User: A tyrosine sits on a helix of my target, a phage tail assembly chaperone protein, right where a nanobody is modelled to dock.

Target: MTKFESGLGNDNEVSDELYLVRMRYWRDTELARTDWTQVADAPVDQVAWATYRQALRDLPASNSDPRKIELPIAP

Starting nanobody: QVQLQESGGGLVQAGGSLRLSCAASGSVSSIDEYGWYRQAPGKQRELVAAIFKNGVIAYANSVKGRFTISRDNAANTVYLQMNSLKPEDTAVYYCNVRRFLSPTDNDEYWGQGTQVTVSS

Predicted complex (target, then binder):
Amino acid sequence: MTKFESGLGNDNEVSDELYLVRMRYWRDTELARTDWTQVADAPVDQVAWATYRQALRDLPASNSDPRKIELPIAP
Amino acid sequence: QVQLQESGGGLVQAGGSLRLSCAASGSVSSIDEYGWYRQAPGKQRELVAAIFKNGVIAYANSVKGRFTISRDNAANTVYLQMNSLKPEDTAVYYCNVRRFLSPTDNDEYWGQGTQVTVSS
């Protein structure tokens, strides 16, 4: 799994709050980008994509340390 | 292919106020995050404030309650209102924009910077 990048340069000065804002922003964009995979008759493995999308929804709670959260890999 | 122009810096007494502006031009419809950063002599550049395309705002702890970031979508301009300025706020302030390409890859564009000097 790939770690979410927290931003430019010295991230020690970026609060956990900002890190989570960036993560949630990206997560919501990625959910929107992949909505088409859940339309009836989409020509993809819909179970695999639904699993990926659920992992996205669970990201903020997936680790108590936001900087250790790992990103799921899209099918 | 985004160009940024900062303005509004200068010399001000401690306790005073300044308003920085950053006008963005070029491919501005795809910008995900506008940010203000600062770098004091001998220090690393630090994030001051960010505003996201969806309207969410975040601040560095050192400026909360004193600085306000805002955006005029029609003018593609982001502002930083800086109140209750302290000598430790002295730095070059940079406008930055980010376009998210992937979770680990972003396009970034930087302004040339504007000097803010706070005298005691």

What surrounds it?

Model: That is the target's Y25, touched by the binder's D32, F52, K53, N54 and F100. Nearby, the target's R22 forms a salt bridge with binder E33. Numbering is sequential along each chain, not by an antibody scheme. All structures and binding outcomes here are computed, and none is measured. Each variant is compared with the parent, the best design so far.

User: What does N54→S in the binder's CDR2 do?

Model: Predicted binding is about unchanged, so the parent stays. Serine rests against the target's Y25 as asparagine does, suggesting either small polar residue serves.

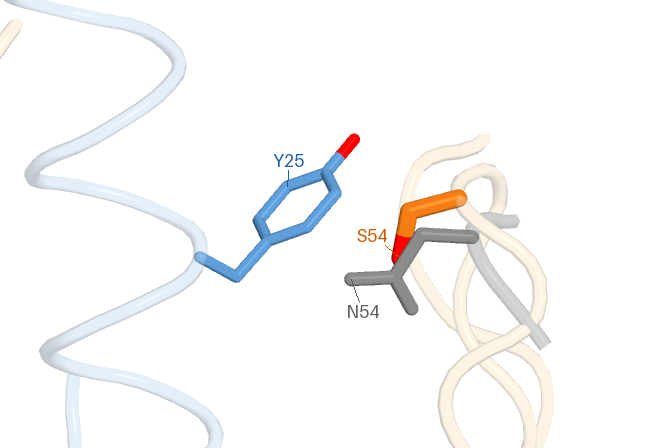
N54→S beside Y25, with the old side chain gray, the new one orange and target residues blue. Throughout, dashed lines are the polar contacts of just the one model drawn; the discussion ignores those that don't recur across predictions.

User: And F100→V, in CDR3?

Model: It makes little predicted difference and is not kept. The ring's contact with target Y25 goes, and valine only grazes W26. The contacts don't explain why that costs so little.

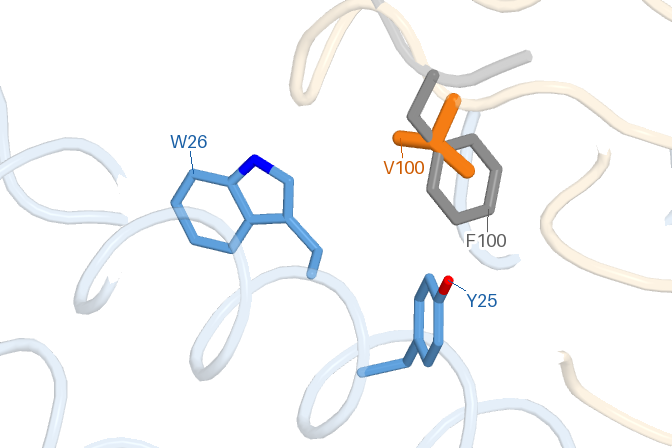
F100→V with the target's Y25 and W26.

User: What about N54→Q/A58→G, both in CDR2?

Model: The pair is predicted to weaken binding. In the parent, N54 touches target Y25 and A58 brushes L18. The variant has no reliable docked structure, so neither edit can be singled out.

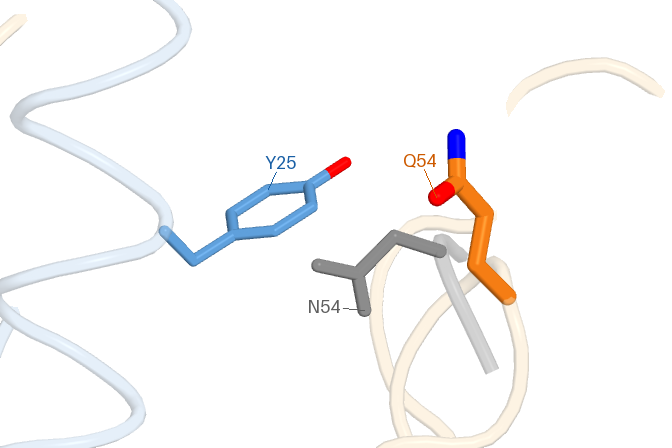
N54→Q near the target's Y25.

User: A58→V alone?

Model: This is predicted to strengthen binding and becomes the parent. Where alanine hardly reaches target L18, valine nestles against E17, L18 and V21. Covering this largely nonpolar patch apparently outweighs losing the salt bridge from binder K64 to E17.

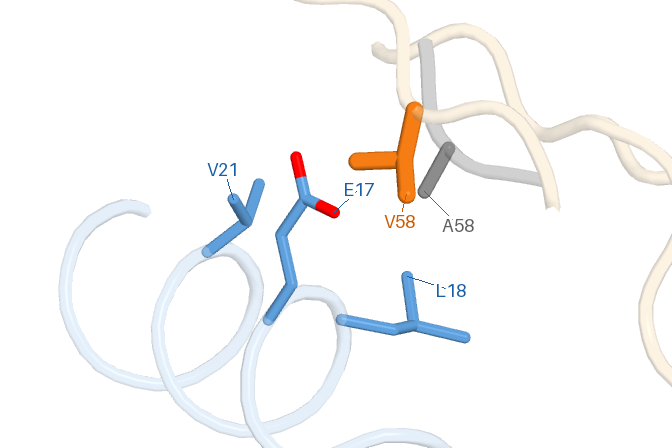
A58→V among the target's E17, L18 and V21.

User: How does S102→K fare in CDR3?

Model: Predicted binding stays roughly level, and serine remains. It only skims target W26, and lysine finds no lasting partner, so the added charge seems to go unused.

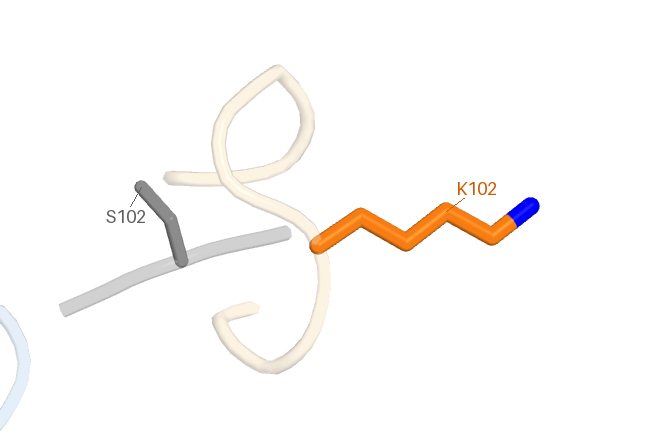
S102→K with the old binder laid onto the new pose and no target residue close enough to draw.

User: And P103→A/D105→S, in the same loop?

Model: Together they are predicted to boost binding, and both join V58 in the parent. Proline lies against the target's W26 and L71, while aspartate has no stable contact. Alanine keeps W26 and forms backbone-to-backbone hydrogen bonds with target E5 and S6. The backbones of binder T104 and S105 also bond to S6. Replacing proline frees a backbone NH, which may help, but the credit belongs to the pair.

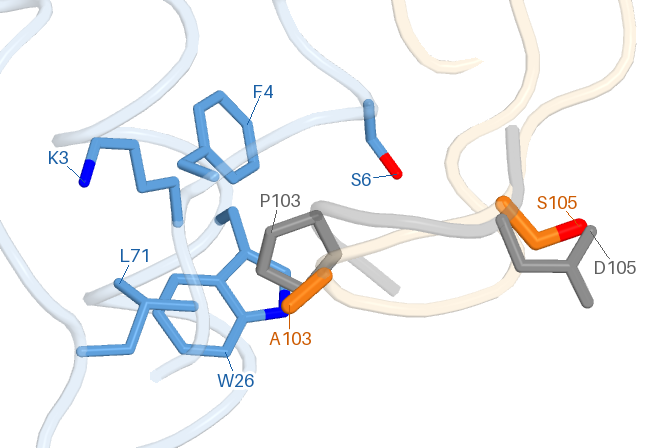
P103→A/D105→S with the target's K3, F4, S6, W26 and L71.

User: What happens with A50→I/K53→P in CDR2?

Model: Predicted binding diminishes. Isoleucine presses on target L18, which alanine scarcely meets, and proline retains lysine's contact with Y25. But the binder shifts, losing the hydrogen bond from its framework Y37 to target R22. Either added bulk or a stiffer loop could be responsible.

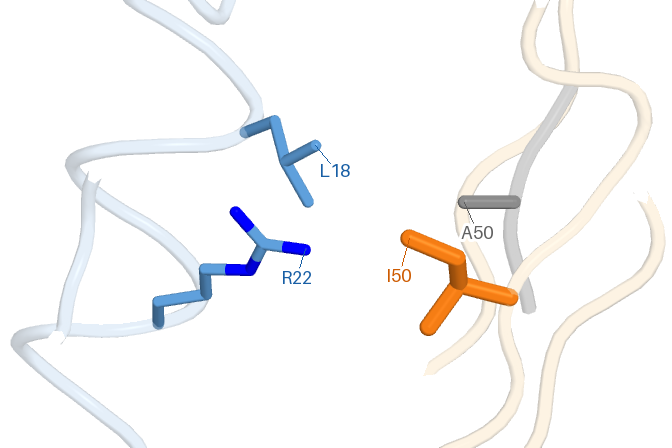
A50→I beside the target's L18 and R22.

User: V56→P in CDR2 with S105→Y in CDR3?

Model: That combination is predicted to weaken binding. Proline gives up most of valine's contact with target V21. Tyrosine loses serine's backbone bond to target S6 and merely grazes E5, while binder S102 and A103 lose bonds to S6 too. The two effects can't be separated.

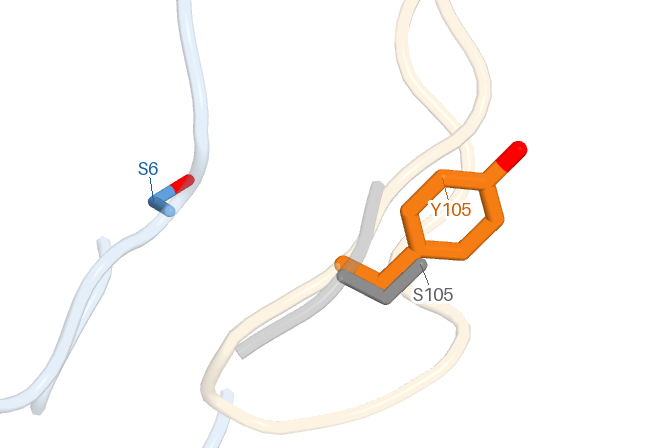
S105→Y near the target's S6.

User: What does D32→W do in CDR1?

Model: It is predicted to weaken binding sharply. Aspartate both touches and hydrogen-bonds to target Y25. Tryptophan lies against R22 and Y25 without that bond, and the binder moves. A small, negative hydrogen-bond acceptor probably suits this spot near an arginine better than a large ring.

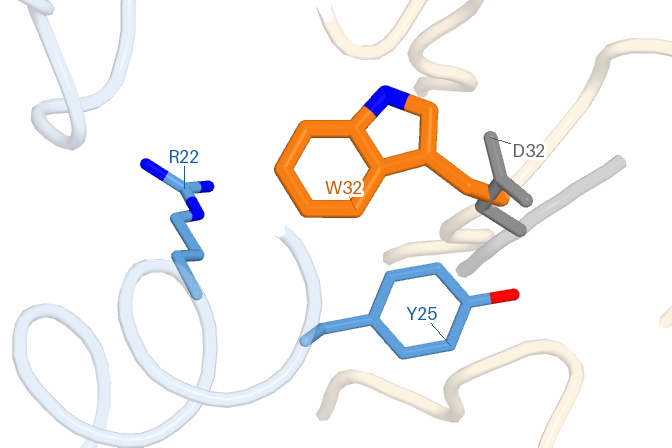
D32→W with the target's R22 and Y25.

User: And S102→E in CDR3?

Model: Binding is predicted to diminish. In this parent, S102 bonds through its backbone to target S6. With glutamate that bond goes to target K3 instead, the binder shifts, and its A103 loses the backbone pairing with E5 and S6.

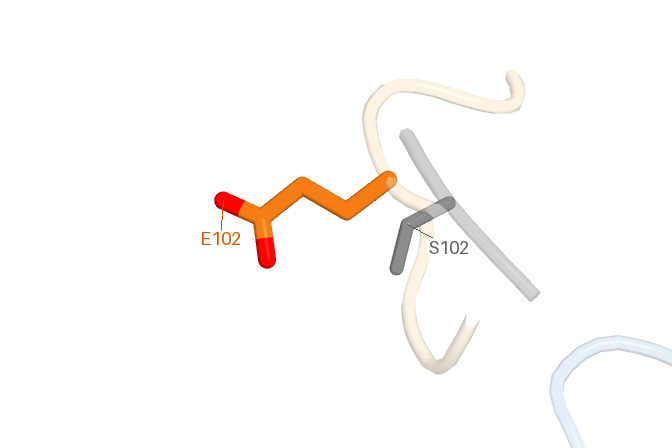
S102→E, with no target residue near enough to be shown.

User: How about V58→R/N106→Q, in CDR2 and CDR3?

Model: The prediction is much weaker binding. Arginine keeps valine's contacts with target E17 and V21 and adds a salt bridge to E17. Glutamine, however, loses asparagine's hydrogen bond to the target's S6 backbone, and neighbouring bonds go as the binder moves. Either edit may be responsible, but the salt bridge does not compensate.

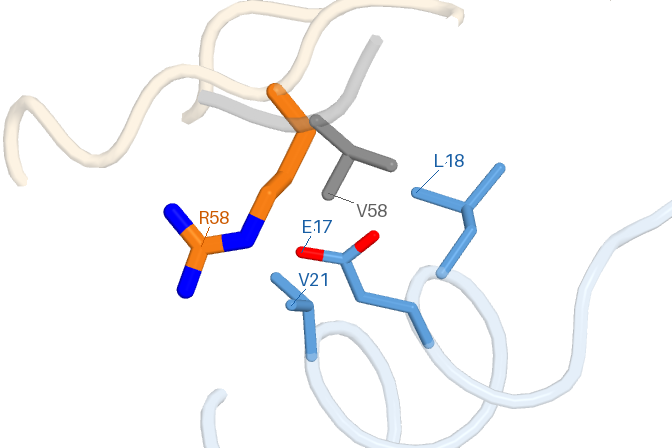
V58→R beside the target's E17, L18 and V21.

User: S102→A in CDR3?

Model: It is predicted to weaken binding. As with glutamate, the backbone bond moves from target S6 to K3, and binder A103 loses its pairing. Serine may help shape the loop once it lies along S6, which would fit lysine being tolerated before that arrangement forms.

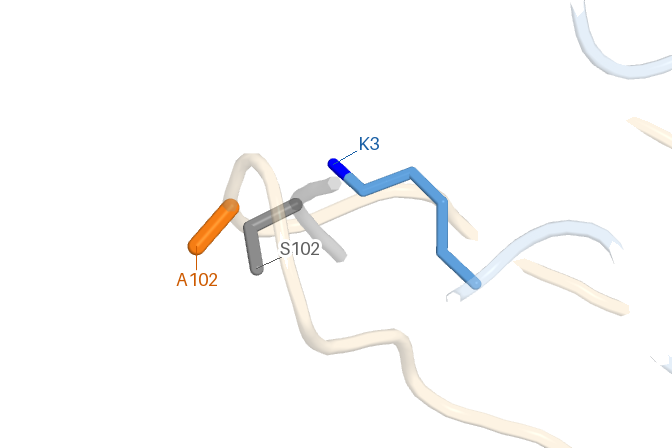
S102→A with the target's K3.

User: What about E33→G in CDR1?

Model: Binding is predicted to diminish greatly. Glycine makes no lasting contact, so the salt bridge to target R22 disappears. The binder shifts and CDR3 loses bonds to target S6, suggesting the charge pair helps position the whole interface.

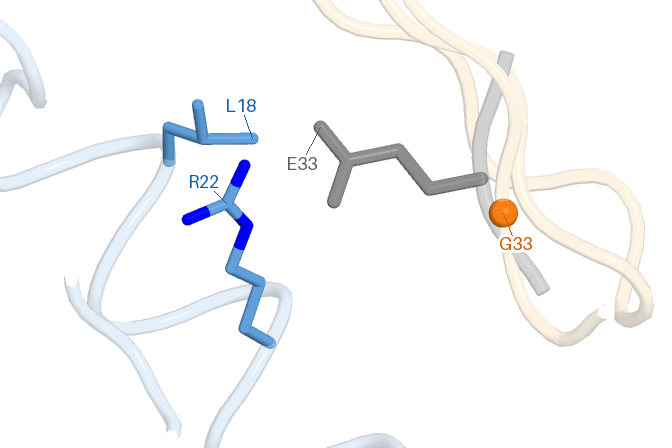
E33→G near the target's L18 and R22.

User: And A103→Y in CDR3?

Model: The model predicts weaker binding. Tyrosine still touches target W26 but loses alanine's backbone bonds with E5 and S6. The ring is probably too large for the loop to stay seated.

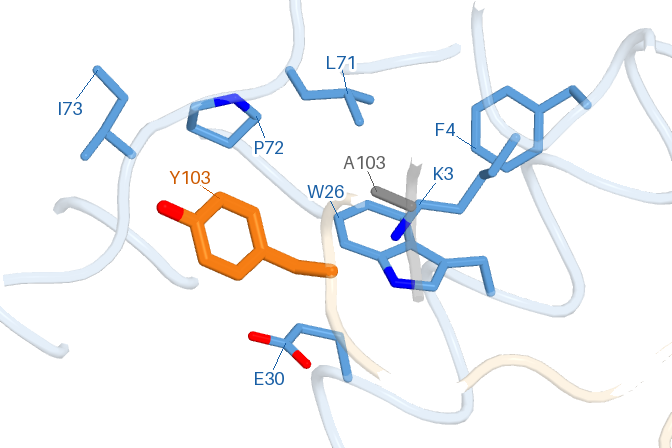
A103→Y among target residues including K3, F4, W26 and L71.

User: What does A103→F/T104→H do there?

Model: This variant is predicted to weaken binding substantially. Phenylalanine reaches the target's Y19, M23, W26 and L71, while histidine touches L71 in place of threonine's contact with E5. Both positions lose their backbone bonds to S6, and the extra nonpolar contact apparently cannot replace them.

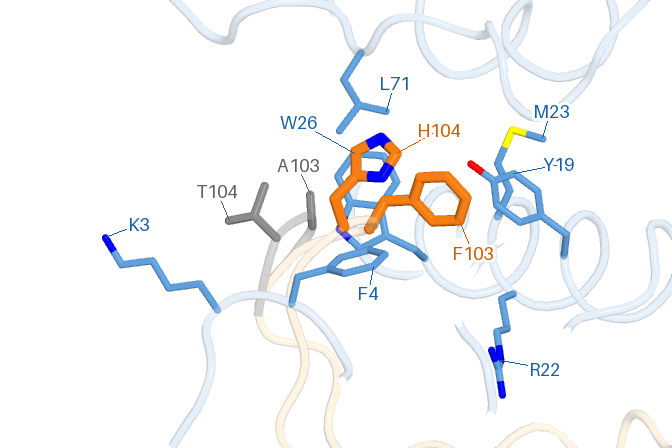
A103→F/T104→H with target residues including Y19, M23, W26 and L71.

User: A50→I in CDR2 with S105→A in CDR3?

Model: These are predicted to diminish binding. Isoleucine again gains contact with target L18, while alanine loses serine's backbone bond to S6. Both I50 variants shift and break the bond from binder Y37 to target R22, hinting at crowding, though that edit never appears alone.

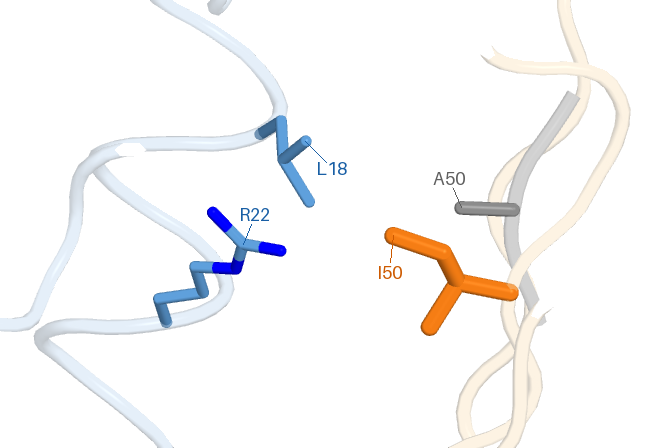
A50→I next to the target's L18 and R22.

User: How does F100→R/A103→L fare in CDR3?

Model: Predicted binding weakens greatly. Arginine trades phenylalanine's contacts with target S6, R22 and Y25 for F4 and W26. Leucine touches T2, W26 and L71 but lacks alanine's backbone bonds. That fits the other bulky replacements of A103, although arginine may contribute.

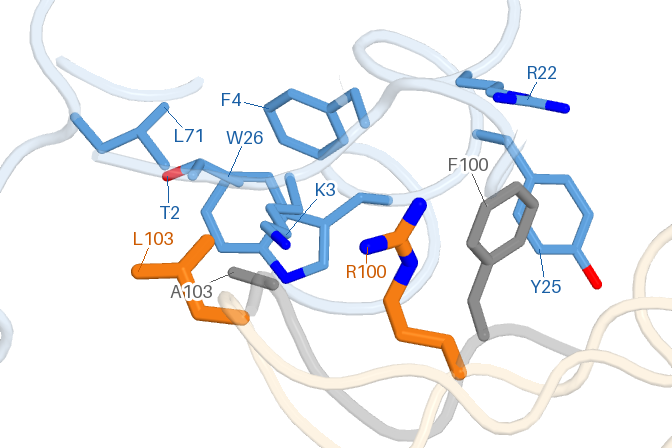
F100→R/A103→L with target residues including F4, R22, Y25, W26 and L71.

User: And V58→A in CDR2?

Model: The reversal is predicted to diminish binding steeply. Alanine gives up target E17 and V21 and only brushes L18. The binder shifts and CDR3 loses backbone bonds to E5 and S6, so valine seems to steady distant contacts too.

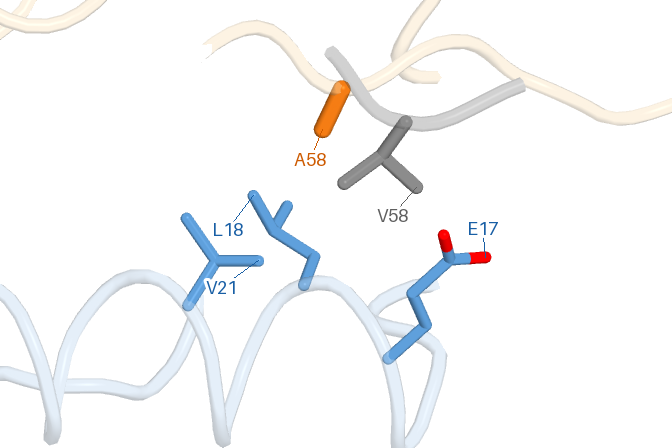
V58→A with the target's E17, L18 and V21.

User: Which design is best overall?

Model: The one carrying A58→V/P103→A/D105→S. It is predicted to bind far more strongly than the start, with moderate confidence in the modelled interface.

Its sequence is: QVQLQESGGGLVQAGGSLRLSCAASGSVSSIDEYGWYRQAPGKQRELVAAIFKNGVIVYANSVKGRFTISRDNAANTVYLQMNSLKPEDTAVYYCNVRRFLSATSNDEYWGQGTQVTVSS

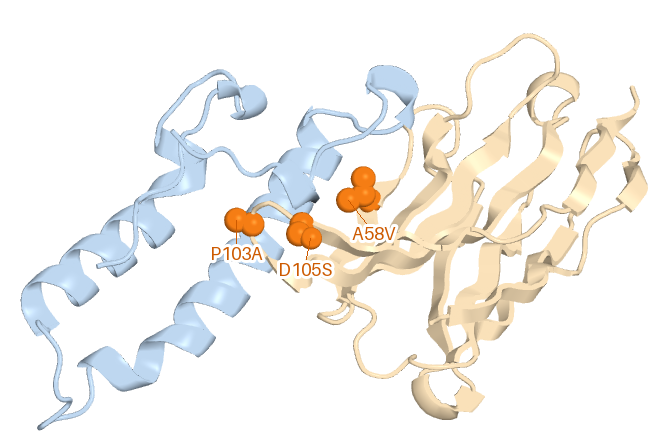
The whole final complex, target pale blue and binder pale orange, with side chains that differ from the start as orange spheres.

User: What does this target want from a binder?

Model: Along the target's helix, the predictions favor acidic binder residues: E33 pairing with R22, and D32 hydrogen-bonding to Y25. They favor a compact nonpolar valine at binder position 58, against target E17 and V21. The binder's aromatic F52 spans target L18 through Y25 and its Y37 bonds to R22, though neither is varied.

At the target's E5 and S6, the predictions favor a CDR3 that can lay its backbone alongside, with small residues S102, A103, T104 and S105, followed by N106.

They disfavor bulk at binder positions 32 and 103, removing E33, shrinking V58, replacing S102 once the loop is seated and, less certainly, enlarging A50. Added contacts tend not to pay when they pull CDR3 away from the target's S6.